The target was a DUF4288 domain-containing protein from Blastopirellula.

Target sequence: MSDPSTYFLMVELKPTADSAFNPEEVSGIFTHCFAPTGDFYEAVKMCEAAVAEQKLELVNIEWCILFDTFDWTPEDQAVHSKLRQKSIRTGEVCFGDMITWGDEDEEE

Starting nanobody (VHH), numbered sequentially along the chain: EVQLVESGGGLVQPGRSLTLSCAASGFTVEDYLMGWYRQAPGKQRELVAAIFKRGKQYADSVKGRFTISRDNAKNSIYLQMNSLRPEDTALYYCAREGSRGGSEPYVWGQGTQVTVSS

Structure prediction before any mutation:
Amino acid sequence: MSDPSTYFLMVELKPTADSAFNPEEVSGIFTHCFAPTGDFYEAVKMCEAAVAEQKLELVNIEWCILFDTFDWTPEDQAVHSKLRQKSIRTGEVCFGDMITWGDEDEEE
Amino acid sequence: EVQLVESGGGLVQPGRSLTLSCAASGFTVEDYLMGWYRQAPGKQRELVAAIFKRGKQYADSVKGRFTISRDNAKNSIYLQMNSLRPEDTALYYCAREGSRGGSEPYVWGQGTQVTVSS
């Protein structure tokens, strides 16, 4: 059970003109990510760098918490397992599915 | 107690529409990532749509046909399903992710059946 420590984040991102997202269609993004470190400040810095590498802007960190502090059921842990293991294997920040909005979604 | 109660399922003809509702109690839906999942017999449960704050996500198979929404005053989420197809037949579940750092477990509803058939 001694997996490497990782931070589990939810972040708000914004496309830049150079990103893979069309800023006329996508105004913002929420996504999970994992940072393969046990140090909080390193996790934040790694996340900032990974976001910049994708030509995205980090708008906000909704939460950033050490994954091992949760009392996960096996079923709930399985939801995040592939992404977390990819981050551990590569030593990189890995982003999950993107929860996006554009102008029409903001009417809520 | 934390609960999710789905409703609005039924038997409909292809091409018709349905709206699913999910009423939440014991927590505020606005604060969490909420989603609709579906499971047909013999298949794995799959994500259909998710909503977090103003952001939305859809499975490719429903994009353009289904719309997720949230009503904070009623503490509920909805799934508007248009242009229904037989392959949309499944038990539809409302779910809450353990957002806010995952300190709380996932919560699942009991499901509401949608059957699309001639």

Every structure and every effect on binding described here was predicted by computation rather than measured.

The first step was S99K in the binder's CDR3, where serine only grazed target W63. The variant ranked higher and became the parent. Lysine packed against W63 and the pose shifted, bringing binder F52 onto the same tryptophan, binder E97 against target H32 and binder R100 against target F70. Lysine's long methylene chain probably reached a ring that serine could not cover, although the wider rearrangement may also have contributed.

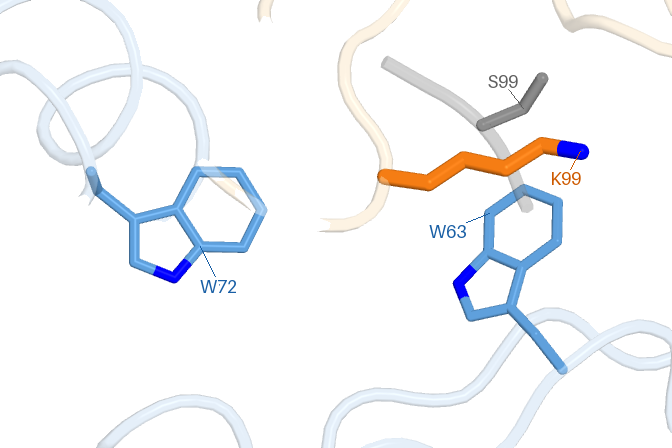
S99K beside target W63 and W72, with the old side chain in gray, the new one in orange and target residues in blue. Each close-up shows one of several predicted models, with close polar atoms joined by dashes; a bond that most other predictions lack is treated as absent in the text.

R100F replaced the neighbouring CDR3 arginine, which now rested on target F70. The modelled interaction got weaker, and arginine stayed. Phenylalanine kept the F70 contact and added target I65, so the contacts alone did not explain the decline.

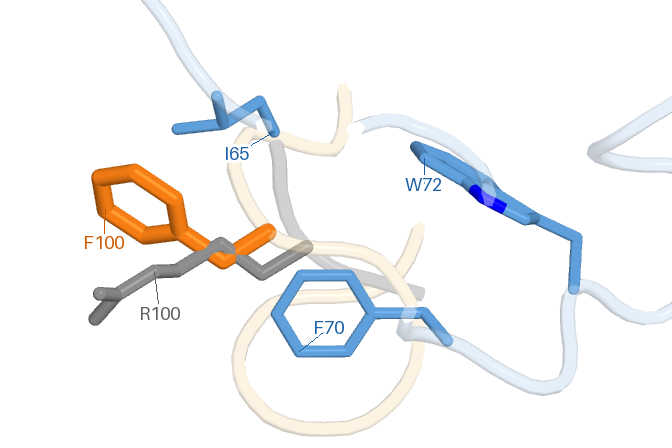
R100F with target I65, F70 and W72.

In CDR2, G55P changed a glycine that lay close to target F30, I99, T100 and W101 while hardly touching them. The mutation was predicted to destabilize the complex severely and was dropped. No reliable binding pose emerged. Proline adds bulk and restricts the backbone, and either could have disturbed a turn so near the target.

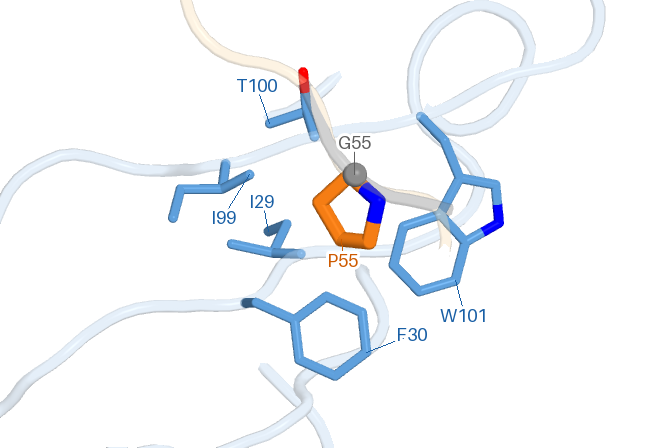
G55P laid onto the parent's pose, near target I29, F30, I99, T100 and W101.

The next step, E97L, altered the CDR3 glutamate that packed against target H32 and hydrogen-bonded to it. This variant ranked far below the parent, which was retained. It could not be placed on the target with confidence. Leucine is of broadly similar size but its side chain accepts no hydrogen bond, which suggested that the histidine needed a polar partner.

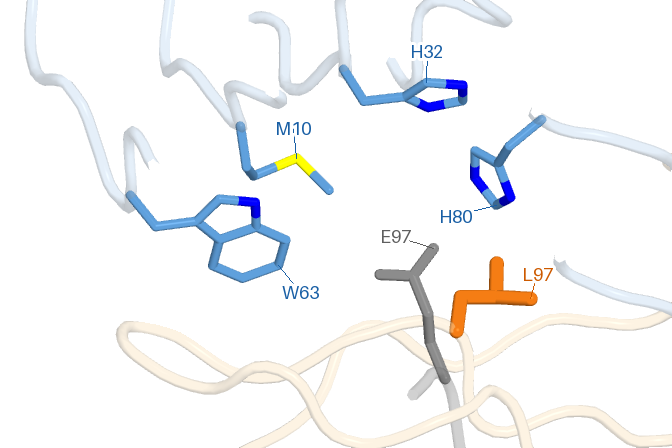
E97L among target M10, H32, W63 and H80.

Y106R exchanged a CDR3 tyrosine that packed against target D76 and V79, hydrogen-bonded to H80 and made a backbone hydrogen bond with D76. The ranking was essentially unchanged, and the parent kept its tyrosine. Arginine preserved the backbone bond and lay against target E75, forming a salt bridge, while binder W108 also gained a hydrogen bond to E75. Binder E97, however, lost its hold on target H32. One set of interactions seemed to have been traded for another of similar worth.

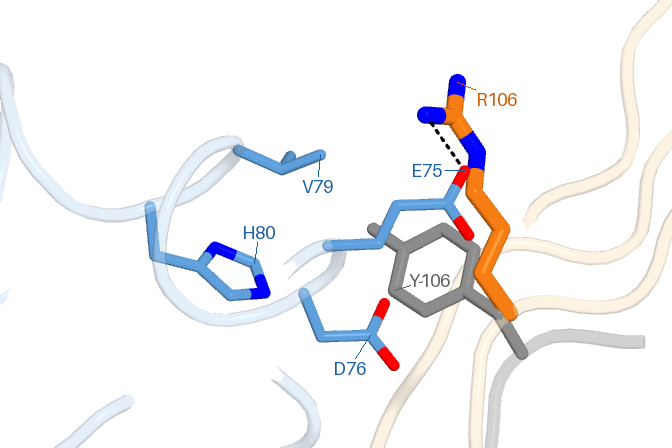
Y106R with target E75, D76, V79 and H80.

In CDR1, L33T replaced a leucine that sat against target I99. The modelled interaction became much weaker, so leucine remained. The variant had no well-defined pose. Threonine is shorter and more polar, and it probably made a poor partner for the hydrocarbon side chain of isoleucine.

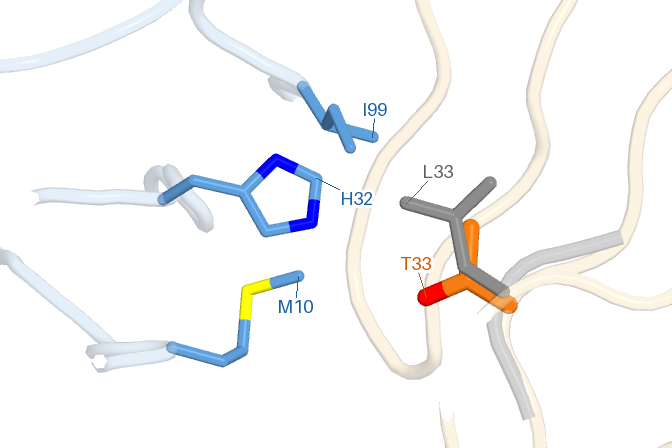
L33T superimposed on the parent's pose, with target M10, H32 and I99.

S103D changed a CDR3 serine that had no persistent contact with the target. The mutation was predicted to stabilize the complex and joined S99K in the parent. Aspartate packed against target F70, and binder R54 gained packing against target E106. The new carboxylate formed no salt bridge with the target, so the benefit may have come from the added contact or from a better-positioned loop.

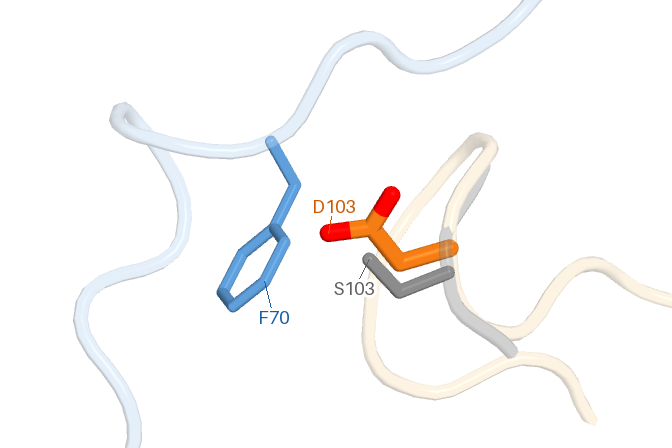
S103D next to target F70.

K99L returned to the binder lysine that lay against target W63. The variant ranked far lower and was set aside. Leucine actually touched more of the target, reaching F8, W63, I65, F70 and W72, while binder E97 gained packing on target W63 and binder W108 a hydrogen bond to target D76. Yet binder R100 left target F70, and binder G102 lost its backbone hydrogen bond with target D71. Drawing position 99 into the hydrophobic cluster may have pulled the rest of the loop out of place.

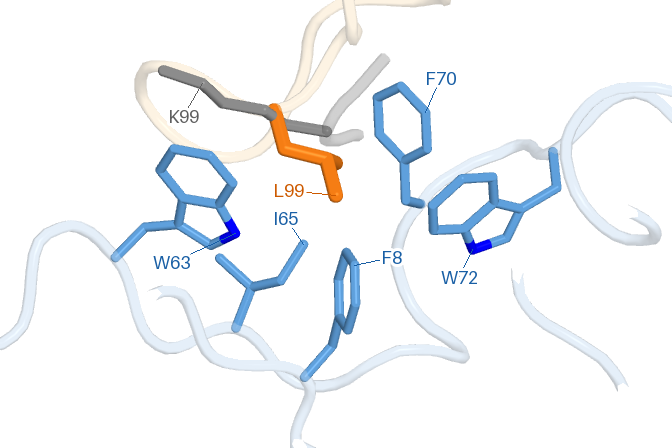
K99L among target F8, W63, I65, F70 and W72.

With E97I, isoleucine took the place of the binder glutamate that touched and hydrogen-bonded to target H32. A large destabilization was predicted, and glutamate was kept. No dependable pose was found. As with leucine, the likely cause was the loss of a hydrogen-bond acceptor facing the histidine.

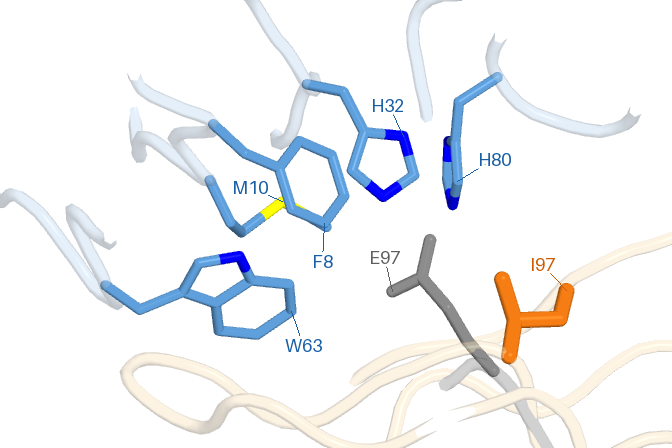
E97I laid onto the parent's pose, with target F8, M10, H32, W63 and H80.

K53G removed a CDR2 side chain that lay against target F30 and formed a salt bridge with target E62. The modelled interaction weakened sharply, leaving the parent in place. The variant's position on the target was uncertain. Glycine gave up both packing and charge pairing while loosening the backbone, and any of these could have mattered.

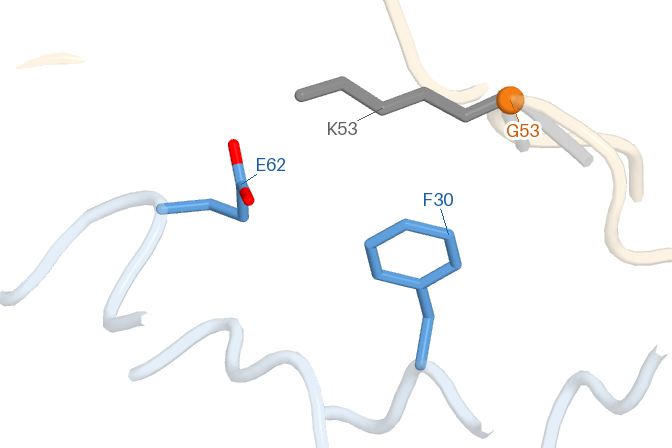
K53G beside target F30 and E62.

One residue along, R54N shortened the binder arginine that packed against target W101 and E106. It ranked much lower and was not carried forward. The prediction gave no trustworthy arrangement of the two proteins. Asparagine presumably lacked the reach to lie along the tryptophan, as well as the positive charge that suited an acidic neighbourhood.

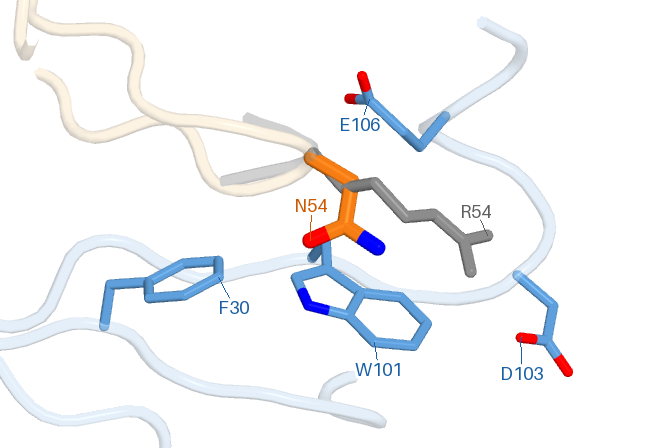
R54N overlaid on the parent's pose, with the target's F30, W101, D103 and E106.

In CDR3, P105F replaced a proline that only brushed target D76. The modelled interaction got stronger, and the parent now carried S99K, S103D and P105F. Phenylalanine settled among target F8, F67, F70, W72, D76, V79 and H80. The backbones of binder F105 and D103 hydrogen-bonded to that of target D71, and binder G102 switched its backbone partner from target D71 to T69. There were apparent costs: binder R100 left target F70, binder Y106 lost its backbone bond to target D76, and binder E104 approached the like-charged target D71. Filling a largely aromatic pocket and pairing the backbones probably outweighed them.

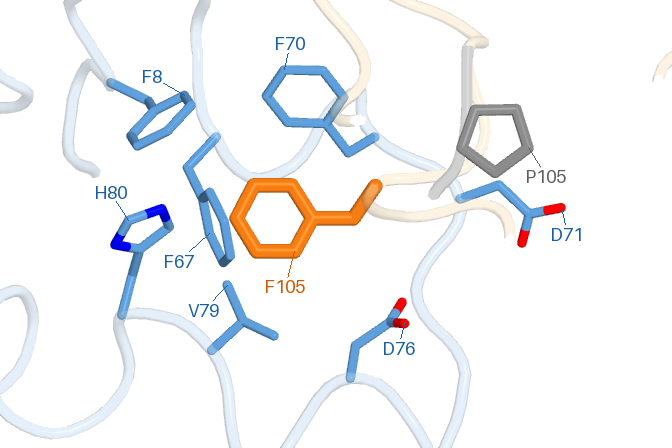
P105F with the earlier binder laid onto the new pose, among target F8, F67, F70, D71, D76, V79 and H80.

F105G then removed the ring from that pocket, at a residue also bonded to the backbone of target D71. The variant ranked far lower, and phenylalanine stayed. Glycine barely reached target D76, and the backbone bonds from binder G102 and D103 to target T69 and D71 disappeared too. Binder R45 found a salt bridge with target E75, binder R100 returned to target F70 and binder E104 moved away from D71, but these did not compensate. The ring appeared to anchor the surrounding loop.

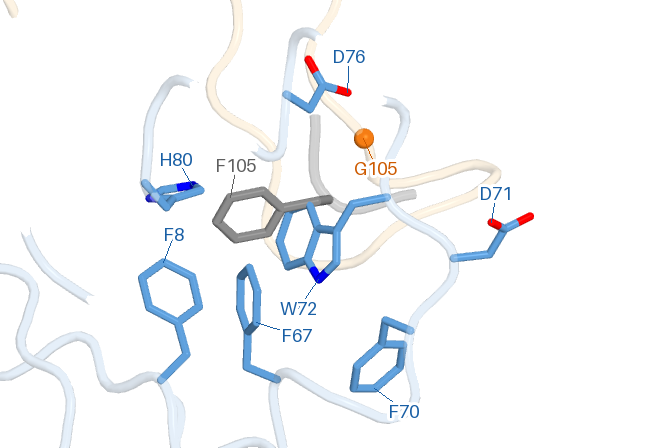
F105G with target F8, F67, F70, D71, W72, D76 and H80.

R54W put tryptophan in place of the CDR2 arginine, which in this parent rested on target W101. The change was predicted to be strongly destabilizing and was discarded. No convincing pose remained. Since neither a small amide nor a large aromatic could stand in, the position probably depended on arginine's combination of flexible length and positive charge.

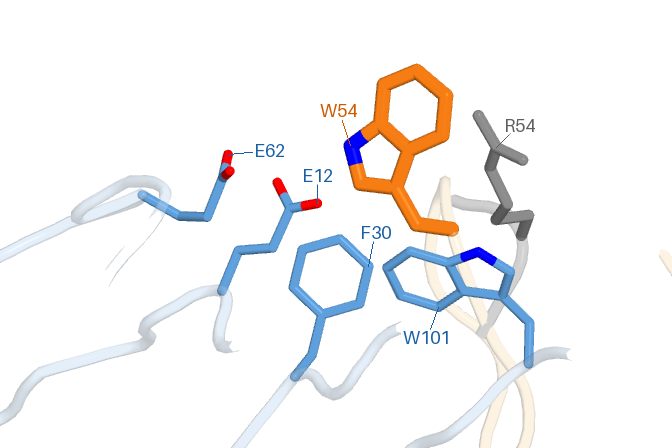
R54W placed on the parent's pose, near target E12, F30, E62 and W101.

G55L added a side chain to the binder glycine that skimmed target F30, I99, T100 and W101. The modelled interaction was far weaker, and glycine was retained. The variant could not be positioned reliably. Leucine lacks proline's ring constraint yet fared similarly, suggesting that the turn either had no room for a side chain of this size or needed backbone angles that glycine adopts most easily.

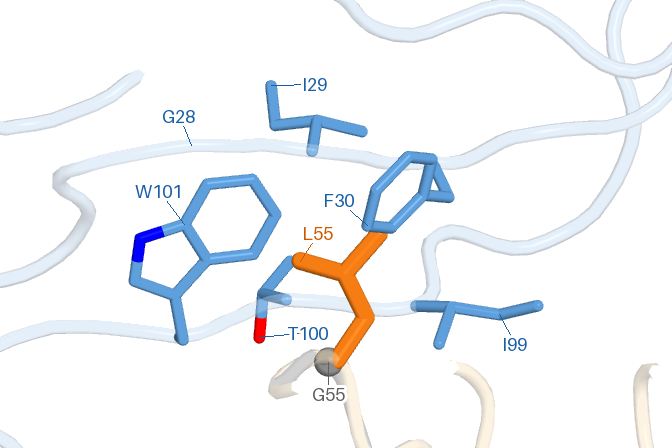
G55L laid onto the parent's pose, with target G28, I29, F30, I99, T100 and W101.

L33T was tried again in the current parent, where the binder leucine still contacted target I99. Once more it ranked much lower and was rejected. The pose was again unresolved, which implied that the remodelled CDR3 could not make up for losing this hydrophobic contact in CDR1.

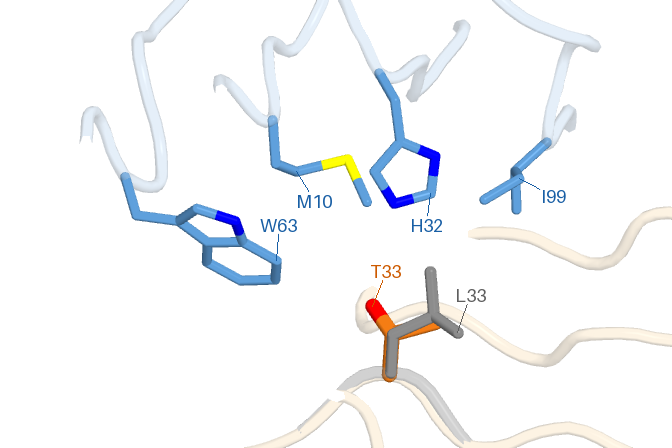
L33T overlaid on the parent's pose, with target M10, H32, W63 and I99.

D103S restored the binder's original serine where aspartate packed against target F70 and shared a backbone hydrogen bond with target D71. The reversion was predicted to destabilize the complex, so aspartate remained. Serine held the backbone bond but lost the F70 contact. This supported the inference that the aspartate side chain made its own contribution, even with F105 present.

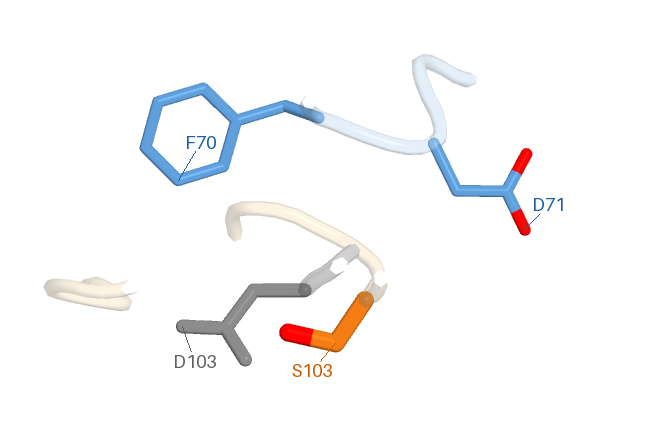
D103S beside target F70 and D71.

F105D substituted aspartate for the binder phenylalanine enclosed by target F8, F67, F70, W72 and their neighbours. The modelled interaction weakened greatly, and the parent was unchanged. No credible pose was obtained. A small carboxylate would leave much of the pocket empty, and would probably be costly to strip of water among so many nonpolar groups.

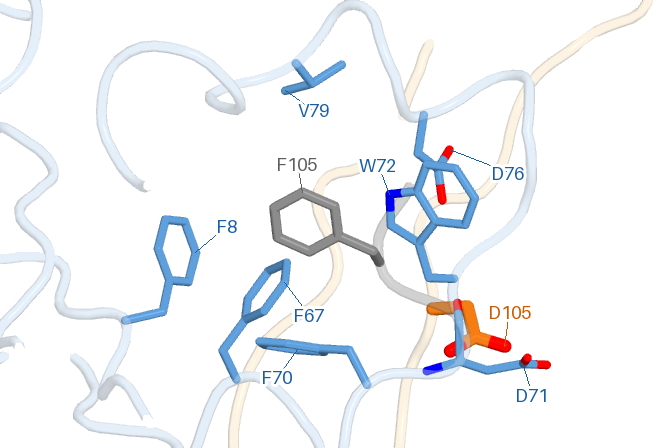
F105D superimposed on the parent's pose, among target F8, F67, F70, D71, W72, D76 and V79.

In CDR2, Q57V replaced a glutamine that hydrogen-bonded to target D97 and packed against target I99. The variant ranked far below the parent and was not kept. Valine retained I99 and added target M98, but the hydrogen bond was gone. In CDR3, binder F105 lost its backbone bond to target D71, and binder E104 moved away from that residue. The glutamine's polar contact may have helped to orient the whole binder in a way that extra packing could not.

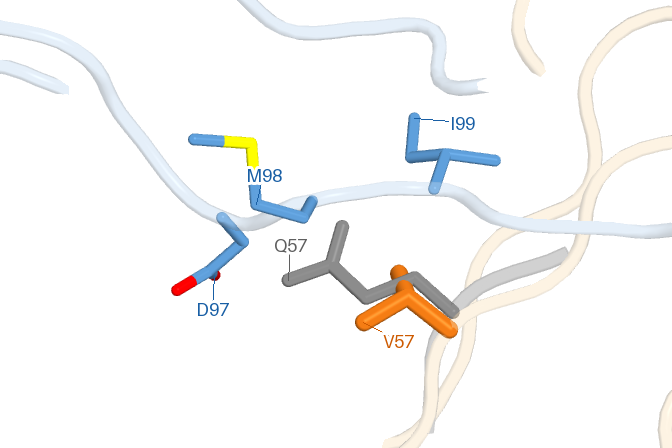
Q57V with target D97, M98 and I99.

The best design overall combined S99K, S103D and P105F. It ranked far higher than the starting nanobody, and its interface was predicted with confidence.

Final sequence: EVQLVESGGGLVQPGRSLTLSCAASGFTVEDYLMGWYRQAPGKQRELVAAIFKRGKQYADSVKGRFTISRDNAKNSIYLQMNSLRPEDTALYYCAREGKRGGDEFYVWGQGTQVTVSS

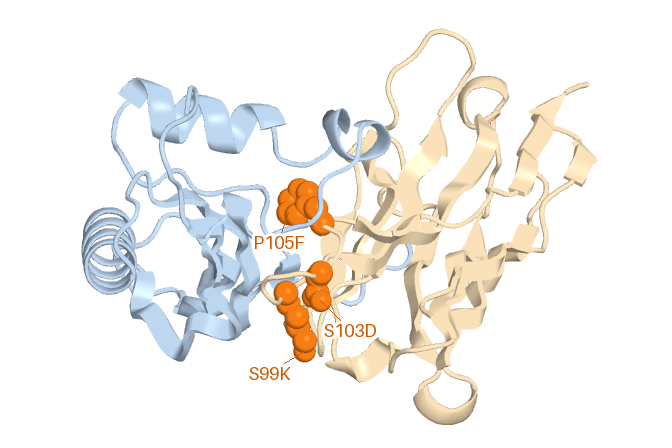
The whole final complex, with the target in pale blue, the binder in pale orange and the side chains changed by S99K, S103D and P105F as orange spheres.

Against this target, the predictions favored a CDR3 anchored by phenylalanine at 105 in the pocket around target F8, F67, F70 and W72, with the nearby binder backbone paired to target T69 and D71. They preferred binder lysine at 99 against target W63, aspartate at 103 against target F70, and a hydrogen-bonding glutamate at 97 facing target H32 and H80. Binder position 106 accepted either tyrosine or arginine.

In the other loops, they favored a hydrophobic leucine at 33 on target I99, glycine at 55, and a polar glutamine at 57 reaching target D97. Long, positive side chains suited binder positions 53 and 54, with lysine against target F30 and E62 and arginine against target W101. Binder F52, packed among target M10, F30, E62 and W63, and the backbone bond from binder K56 to target T100 also formed part of the interface, though neither position was varied.

The changes to avoid, by these predictions, were emptying the pocket at binder position 105 or putting an acid in it, replacing the polar groups at 57 and 97 with hydrocarbon, shortening 33, removing the long positive side chains at 53 and 54, and adding bulk at 55. Extra hydrophobic contact was not enough in itself: leucine at 99 and phenylalanine at 100 each touched more of the target, and each ranked lower.